# Nanobody variants against the ATP synthase epsilon chain

The target was the ATP synthase epsilon chain of Gluconacetobacter diazotrophicus.

Target sequence: MMPIKVEIVSPEKVLFSRAVDMALIPGLEGDIAAMPDHAPMMLLLRGGVVELHQDGAVTDRFFVAGGFADMTETSCTILADQATALSDLSVEAAQARLAELEASYDKADKMNVPVLDLLMAKMQSARAEIEAAGGPAVQGA

Starting nanobody, numbered sequentially: QLQLVESGGGLVQAGGSMRLSCAASRNSINLLAGWHRQAPGKQRELVAKIVLDTITYADSVKGRFTISRDNTKNTVYLQMNSLKVEDTAVYYCAAFVVSENILYWGQGTQVTVSS

A model of the two together, with the target as the first chain:
């Protein structure tokens, strides 16, 4: 079986690089599977879990707070600031971040749509992070 | 907020050459930058992109167009050779800013190829 090379890259460094059978990635419009011979595509990512599969089993799960994926027939390059193994996530830290974001949203100028949209995307990511860390389900995750 | 400004477009005869430039207002083009185009009545399509150090071209432009970037000038270039009437379109520069999770677009520059 031909593998697909999955890389997660930040502006500063390569965060992760491995050849796997398939990666499930959190596309903005829905989850997408990156696998060998997939048609090339590019997509924006929401906050969510990148899940790697090898030999019929899940081998890794990483949380990303968003990003961009460039998929080819043989590779999937994910541009993201961080990729955090689920076991390293903190429910408490993610809940604190969500509360801070919610406070910022409450204080924001309601006519400033771009700022509100950015805050809503960050709140979606924080809610997804809480769920990925094993916390209680939250709206919008 | 990132601003991308395209320049270098205009009118050119078929068979000719043209170089487009896209200046970024800050250092943001080092991971993903690219060129897209949209002809009247058609969907916007990828022309060329650089992801990390990997360059990809649309089949319709391979061998004729060359993408490059100069990170010291925050500028992405598209060298277009052997131009065809079918290359007539508005050309847009794009860059992804990881920290903002936003794909930015320029306003576009018109390229018109006359027969």
């Amino acid at each position: 079986m031909m593998p697909i090379k999955v890389e997660i890259v930040s502006p500063e460094k390569v965060l992760f690089s491995r050849a796997v059978d398939m990666a499930l990635i959190p596309g903005l419009e829905g989850d997408i599977a990156a696998m060998p011979d997939h048609a090339p595509m590019m997509l924006l990512l929401r906050g969510g879990v990148v899940e790697l599969h090898q030999d019929g089993a899940v081998t890794d799960r990483f949380f990303v707070a968003g990003g961009f994926a460039d998929m080819t027939e043989t590779s999937c390059t994910i541009l993201a600031d961080q990729a955090t193994a689920l076991s390293d996530l903190s429910v408490e830290a993610a809940q604190a971040r969500l509360a801070e974001l919610e406070a910022s949203y409450d204080k924001a100028d309601k006519m400033n749509v771009p700022v509100l949209d950015l805050l809503m995307a960050k709140m979606q990511s924080a809610r997804a992070e809480i769920e990925a860390a094993g916390g209680p389900a939250v709206q919008g995750a | 907020q990132l601003q991308l400004v395209e320049s270098g477009g205009g009118l050119v005869q078929a068979g000719g050459s043209m170089r487009l430039s896209c200046a970024a207002s800050r250092n943001s083009i080092n991971l993903l930058a690219g060129w897209h185009r949209q002809a009247p009545g058609k969907q916007r399509e990828l022309v060329a992109k650089i992801v990390l150090d990997t360059i990809t071209y649309a089949d319709s432009v391979k061998g004729r167009f060359t993408i490059s970037r100069d990170n010291t000038k925050n500028t992405v270039y598209l060298q277009m050779n052997s131009l065809k009437v079918e290359d007539t379109a508005v050309y847009y520069c794009a860059a992804f800013v990881v920290s903002e999770n936003i794909l930015y677009w320029g306003q576009g520059t018109q390229v018109t190829v006359s027969s």

All structures and binding outcomes described here were predicted computationally, not measured.

## K49Y

Predicted binding strength for the K49Y variant was lower than for the starting design. Lys49, in the binder's CDR2, had rested against target Met42 and formed a salt bridge with target Asp70. The variant could not be placed confidently, plausibly because tyrosine lacks the positive charge for that pairing.

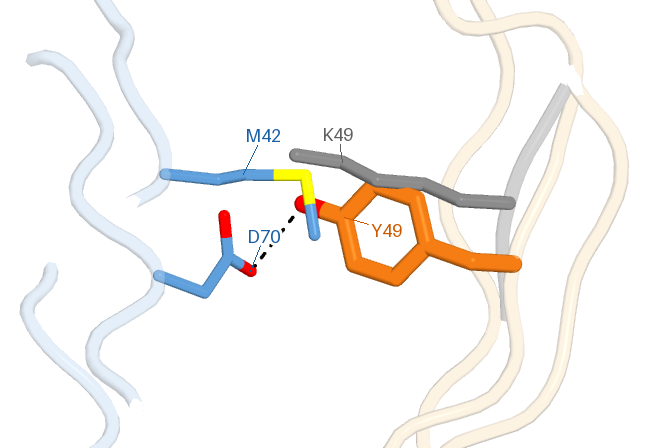
K49Y, with the old side chain in gray, the new one in orange, and target Met42 and Asp70 in blue. Only one of the repeated predictions is pictured each time, with dashes for its possible hydrogen bonds; the discussion ignores those that don't recur across predictions.

## K49W

The K49W variant's modelled affinity was far lower than that of the running best, still the starting design. No reliable pose emerged. Tryptophan also removed the charge facing target Asp70, and its larger ring may have been harder to accommodate.

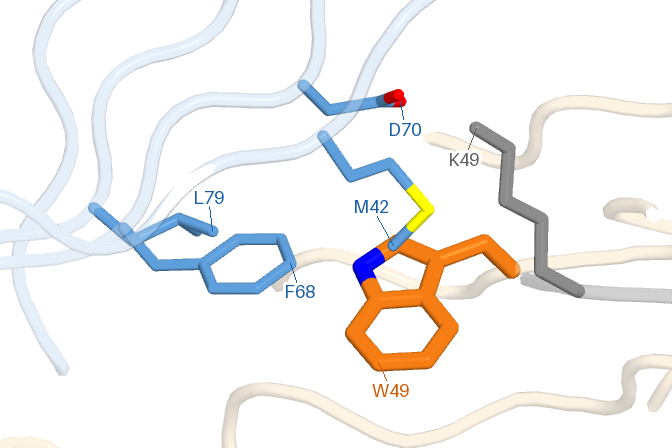
K49W beside target Met42, Phe68, Asp70 and Leu79.

## F96Y

With F96Y, predicted binding rose, and this variant became the running best. In the binder's CDR3, both rings lay against target strand residues Leu44, Gly67, Phe68 and Leu79. Tyrosine preserved the aromatic packing and added a hydroxyl capable of hydrogen bonding, although the unchanged contacts did not explain the gain.

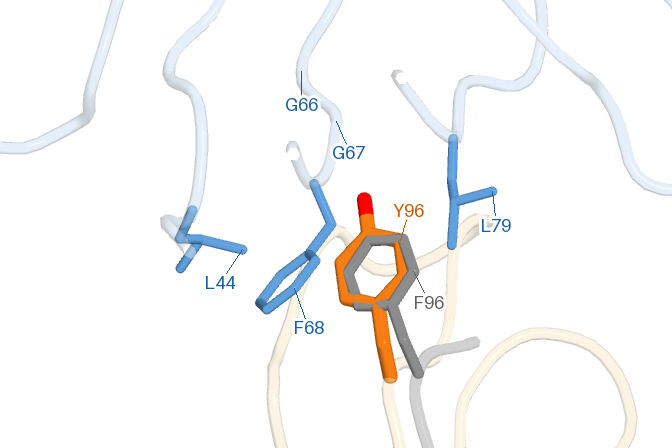
F96Y among target Leu44, Gly67, Phe68 and Leu79.

## Y96G/S99L/L103E

Computed binding strength for Y96G/S99L/L103E fell far below that of the running best, and the pose was uncertain. Glycine removed the binder's Tyr96 ring, while glutamate put a charge where Leu103 had met target Phe68. Binder Ser99 had only grazed target Asp81 and Lys122. Lost hydrophobic packing was a likely cause, but the three CDR3 mutations could not be separated.

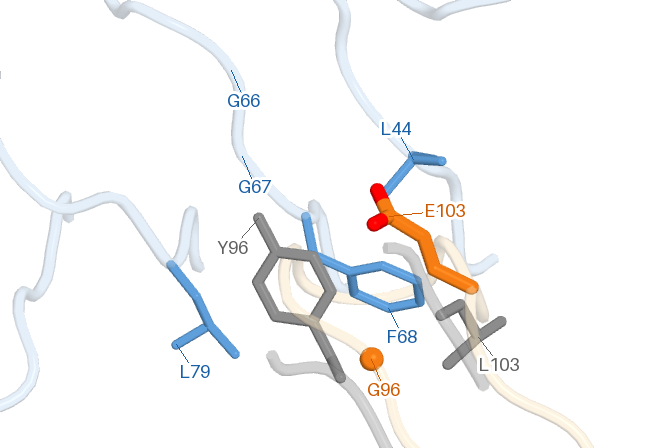
Y96G and L103E laid onto the earlier design's pose, with target Leu44, Phe68 and Leu79.

## K49I

The K49I variant's expected affinity was far below that of the running best, with no dependable pose. Isoleucine might have suited target Met42 but could not form a salt bridge with Asp70. Aromatic and aliphatic replacements had now both fared poorly, suggesting that the lysine's charge mattered.

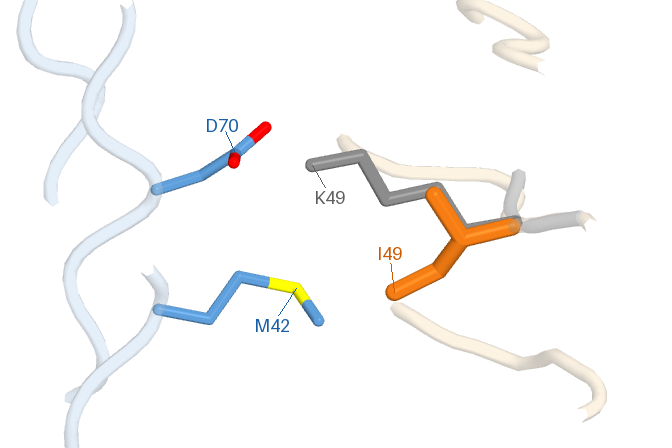
K49I laid onto the earlier design's pose, with target Met42 and Asp70.

## V98L

Given V98L, modelled binding stayed about level, and the running best kept Val98. Either side chain at this CDR3 position touched target loop residues Pro11, Ala80 and Asp81. Leucine's extra carbon was tolerated but reached no new partner.

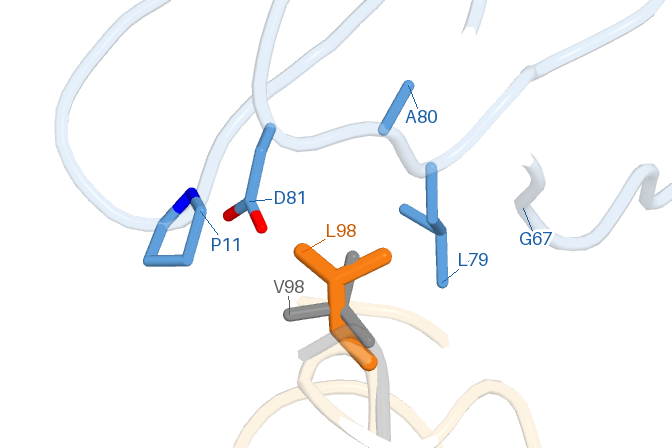
V98L near target Pro11, Leu79, Ala80 and Asp81.

## L32K/V98L/L103K

Predicted binding strength for L32K/V98L/L103K was much lower than for the running best, and the binder's placement was unresolved. Its Leu32, in CDR1, had covered target Phe68 and Leu79, and its Leu103 had also met Phe68. Since V98L alone was neutral, the likely problem was bringing one or both lysines to this nonpolar surface.

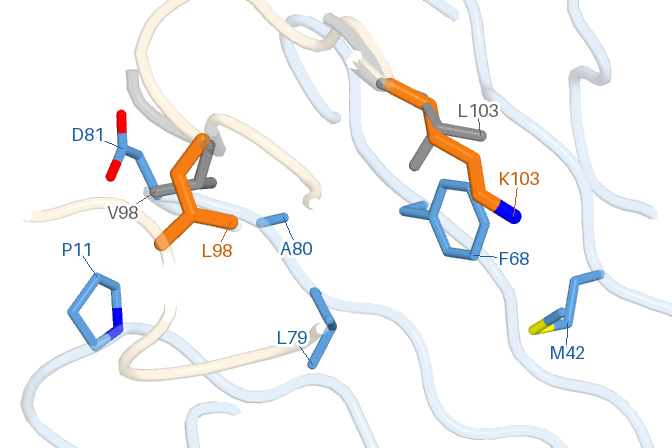
V98L and L103K laid onto the earlier design's pose, with target Pro11, Phe68 and Leu79.

## Y96H

The Y96H variant's computed affinity was far lower than the running best's. Binder Tyr96 had spanned target Leu44, Gly67, Phe68 and Leu79, whereas histidine gave no trustworthy pose. Its smaller, more polar ring probably matched this hydrophobic patch less well than either phenylalanine or tyrosine.

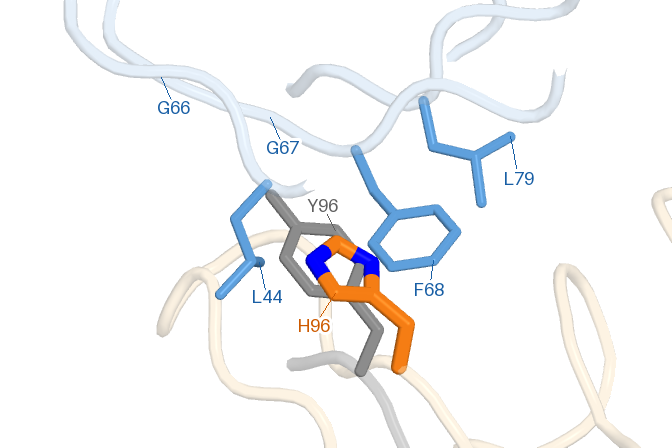
Y96H with target Leu44, Gly67, Phe68 and Leu79.

## L31A/V98I/E100D

With L31A/V98I/E100D, predicted binding rose, and all three mutations joined F96Y in the running best. Binder Leu31 had leaned on target Pro11; the smaller Ala31 only brushed target Leu79, and neighbouring Asn30 in CDR1 took up the Pro11 contact. Binder Ile98 kept valine's partners and also reached Leu79.

Binder Asp100, like the glutamate before it, skimmed target Leu118, while binder Ser99 gained a backbone hydrogen bond to target Lys122. The loops may have settled more closely, though this variant alone could not assign the credit.

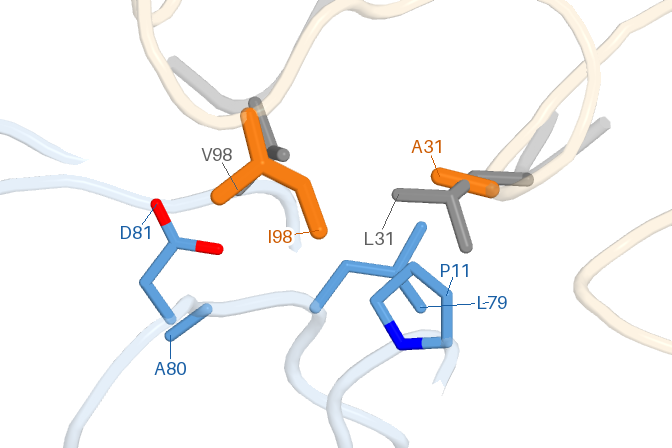
V98I and L31A beside target Pro11, Leu79, Ala80 and Asp81.

## L52V

Modelled binding strength for L52V was higher than for the running best, so the mutation was carried forward. In CDR2, Leu52 had contacted target Val9, Pro11 and Leu79, whereas valine touched only Pro11. Elsewhere, binder Ile102 gained contact with Leu118 on a target helix. The shorter side chain may have let the whole binder seat better despite having fewer partners itself.

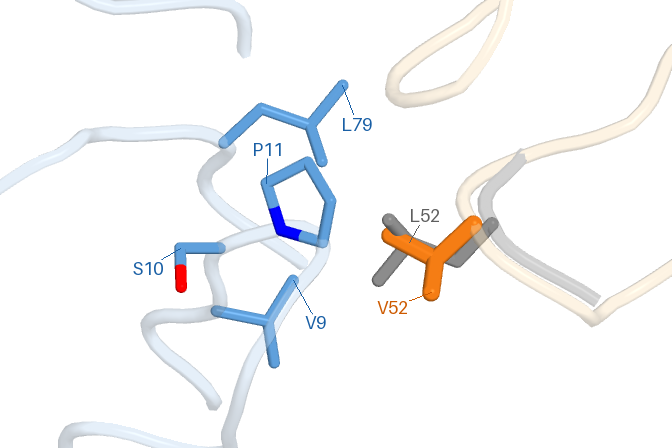
L52V with target Val9, Ser10, Pro11 and Leu79.

## A31F

The A31F variant's predicted affinity was far below that of the running best. Binder Ala31 had made only glancing contact with target Pro11 and Leu79, while phenylalanine pressed against both, plus Val9 and Ser10. However, binder Asn30 and Val52 lost Pro11, and Ile98 lost Leu79. The ring appeared to gain its contacts by displacing its neighbours.

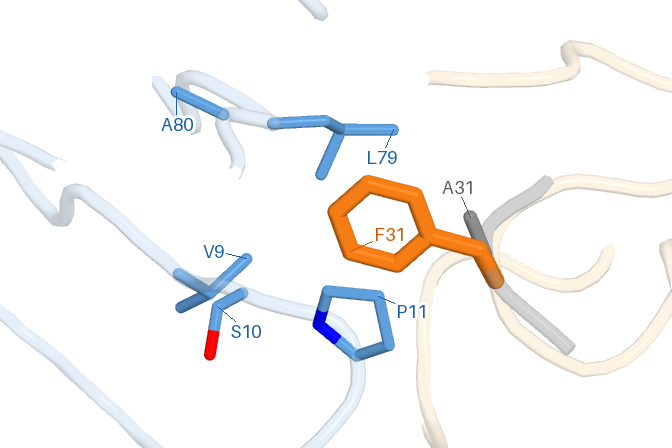
A31F among target Val9, Ser10, Pro11 and Leu79.

## A31P

Given A31P, computed binding dropped sharply. Proline sat more firmly on target Leu79 than alanine had, but binder Asn30 lost target Pro11. In CDR2, Val51 moved from target Leu79 to Asp70, and Val52 from target Pro11 to Val9. Proline's constrained backbone may have reshaped CDR1 and shifted the adjacent loop.

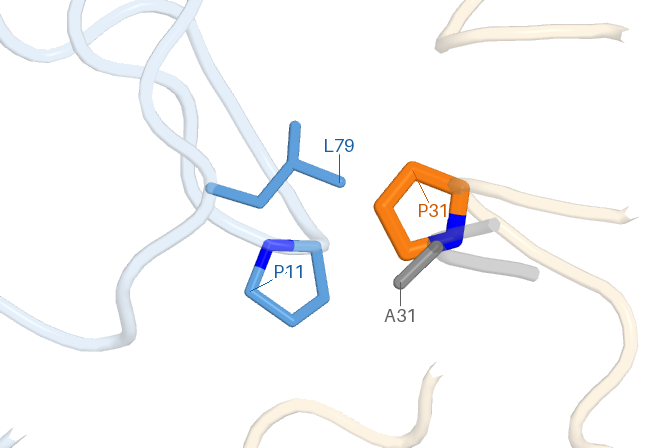
A31P beside target Pro11 and Leu79.

## V52H

Expected binding strength for V52H was far lower than for the running best. Histidine met target Val9 instead of Pro11, and binder Val51 picked up target Asp70 and Thr77. The binder lost Asn30's contact with Pro11, Ser99's hydrogen bond to Lys122 and Ile102's contact with Leu118. A larger, more polar residue here seemed to disturb even CDR3.

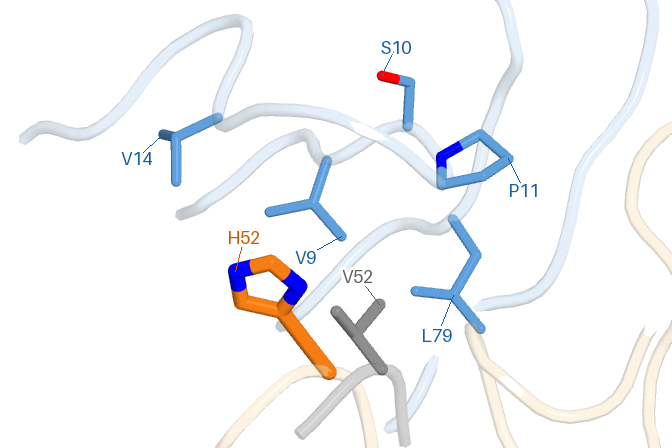
V52H with target Val9, Ser10, Pro11 and Val14.

## K49L/N101M/I102D

The K49L/N101M/I102D variant's modelled affinity was lower than the running best's. Binder Leu49 touched target Asp70 without lysine's salt bridge or its Met42 contact. Binder Asn101 had hydrogen bonded to the backbone of target Leu45 and Gly67 and rested on Gly66; methionine lay against target Leu118 and Ala121 instead. Binder Asp102 gave up isoleucine's contact with Leu118 and found no stable partner.

New packing elsewhere, including binder His36 on target Met42, came with further losses, including binder Ser99's hydrogen bond. Losing polar anchors plausibly hurt, but no single mutation could be blamed.

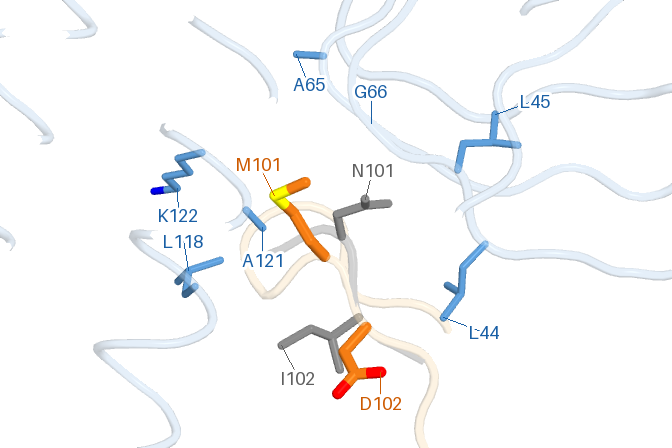
N101M and I102D with target Leu45, Gly66, Leu118 and Ala121.

## N30Y/V51I/I98V

With N30Y/V51I/I98V, predicted binding fell steeply. Binder Asn30 had touched target Pro11, but tyrosine made no lasting contact, and binder Val52 also left Pro11. Binder position 51 traded target Leu79 for Asp70, a less natural partner for a hydrocarbon side chain. Binder Val98 retained isoleucine's partners, although that did not establish that this mutation was harmless.

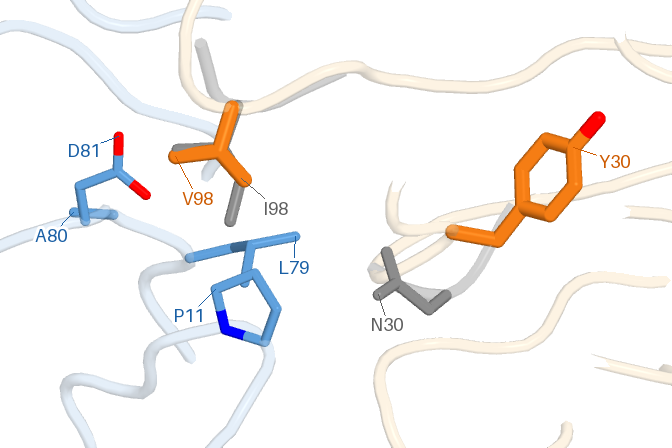
I98V and N30Y near target Pro11, Leu79, Ala80 and Asp81.

## A31I/V52W/Y96M

Computed binding strength for A31I/V52W/Y96M was far below that of the running best, and no convincing pose was found. Two small binder residues beside target Pro11 had grown larger. Methionine also replaced Tyr96, which in the running best both covered the patch around target Phe68 and hydrogen bonded to the Gly67 backbone. Crowding and loss of the ring could each have contributed.

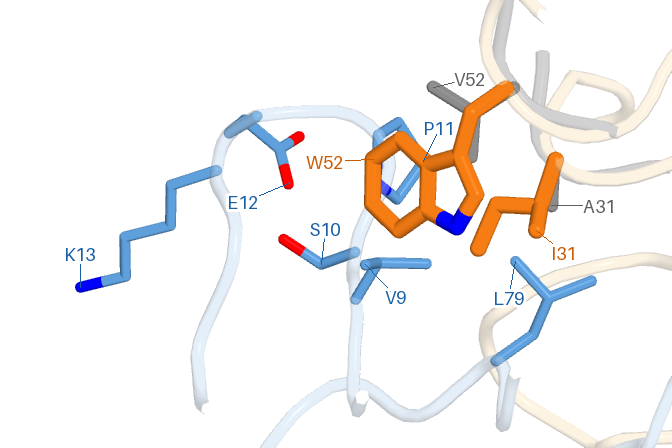
V52W and A31I laid onto the earlier design's pose, with target Val9, Pro11 and Leu79.

## V52E

The V52E variant's expected affinity was much lower than the running best's. Like histidine, glutamate contacted target Val9 in place of Pro11. Binder Val51 slid from target Leu79 to Asp70, binder Asn30 lost Pro11, and the hydrogen bond to target Lys122 disappeared. Together with leucine and histidine, this suggested a preference for a compact nonpolar residue at position 52.

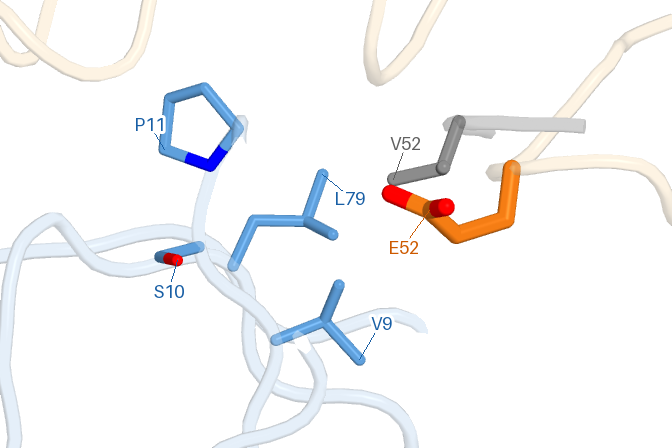
V52E beside target Val9, Ser10, Pro11 and Leu79.

## I98V

Given I98V alone, modelled binding dropped a long way. Valine kept target Pro11, Ala80 and Asp81 but no longer reached Leu79. Binder Asn30 and Val52 came away from Pro11, and Ser99 lost its bond to target Lys122. This isolated the value of isoleucine in this background. Since leucine had earlier only matched valine, shape probably mattered as well as size.

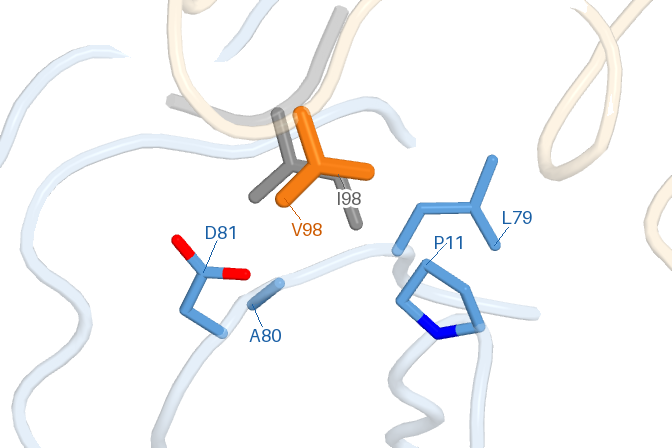
I98V with target Pro11, Leu79, Ala80 and Asp81.

## L31A/L52V/F96Y/V98I/E100D

The best design overall carried L31A/L52V/F96Y/V98I/E100D. It was predicted to bind far better than the starting design, with a confidently modelled interface.

Final sequence: QLQLVESGGGLVQAGGSMRLSCAASRNSINALAGWHRQAPGKQRELVAKIVVDTITYADSVKGRFTISRDNTKNTVYLQMNSLKVEDTAVYYCAAYVISDNILYWGQGTQVTVSS

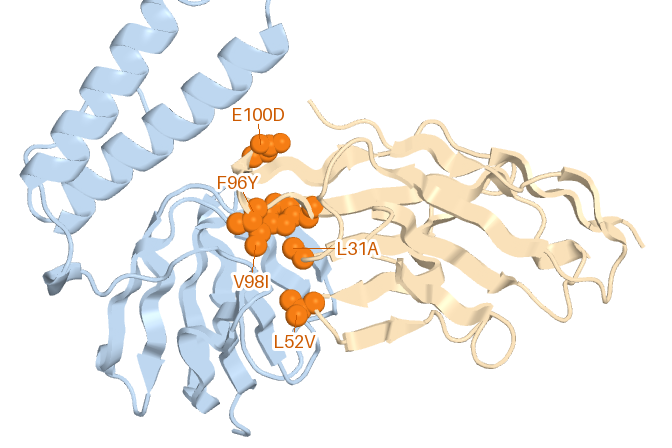
The whole final complex, with the target in pale blue, the binder in pale orange and side chains that differ from the start as orange spheres.

## What the predictions favored

The predictions favored hydrophobic cover for target Leu44, Phe68 and Leu79. On the binder, this meant a six-membered aromatic ring at 96, preferably tyrosine, and isoleucine at 98, supported by Leu32, Val51 and Leu103. Binder Lys49 supplied a positive charge for target Asp70, and Asn101 hydrogen bonded to the target backbone. Binder Ser99, Asp100 and Ile102 engaged the target's helical Leu118 and Lys122. Of these binder positions, only 49, 96 and 98 were tested singly.

Near target Pro11, the favored binder residues were small: alanine at 31 and valine at 52, apparently leaving room for Asn30. The predictions argued against bulk or proline at 31, large or polar residues at 52, uncharged replacements at 49, histidine at 96, shortening Ile98 and, from combined mutations only, charges at 32 or 103. Extra contacts at one position were a poor guide when neighbouring residues lost theirs.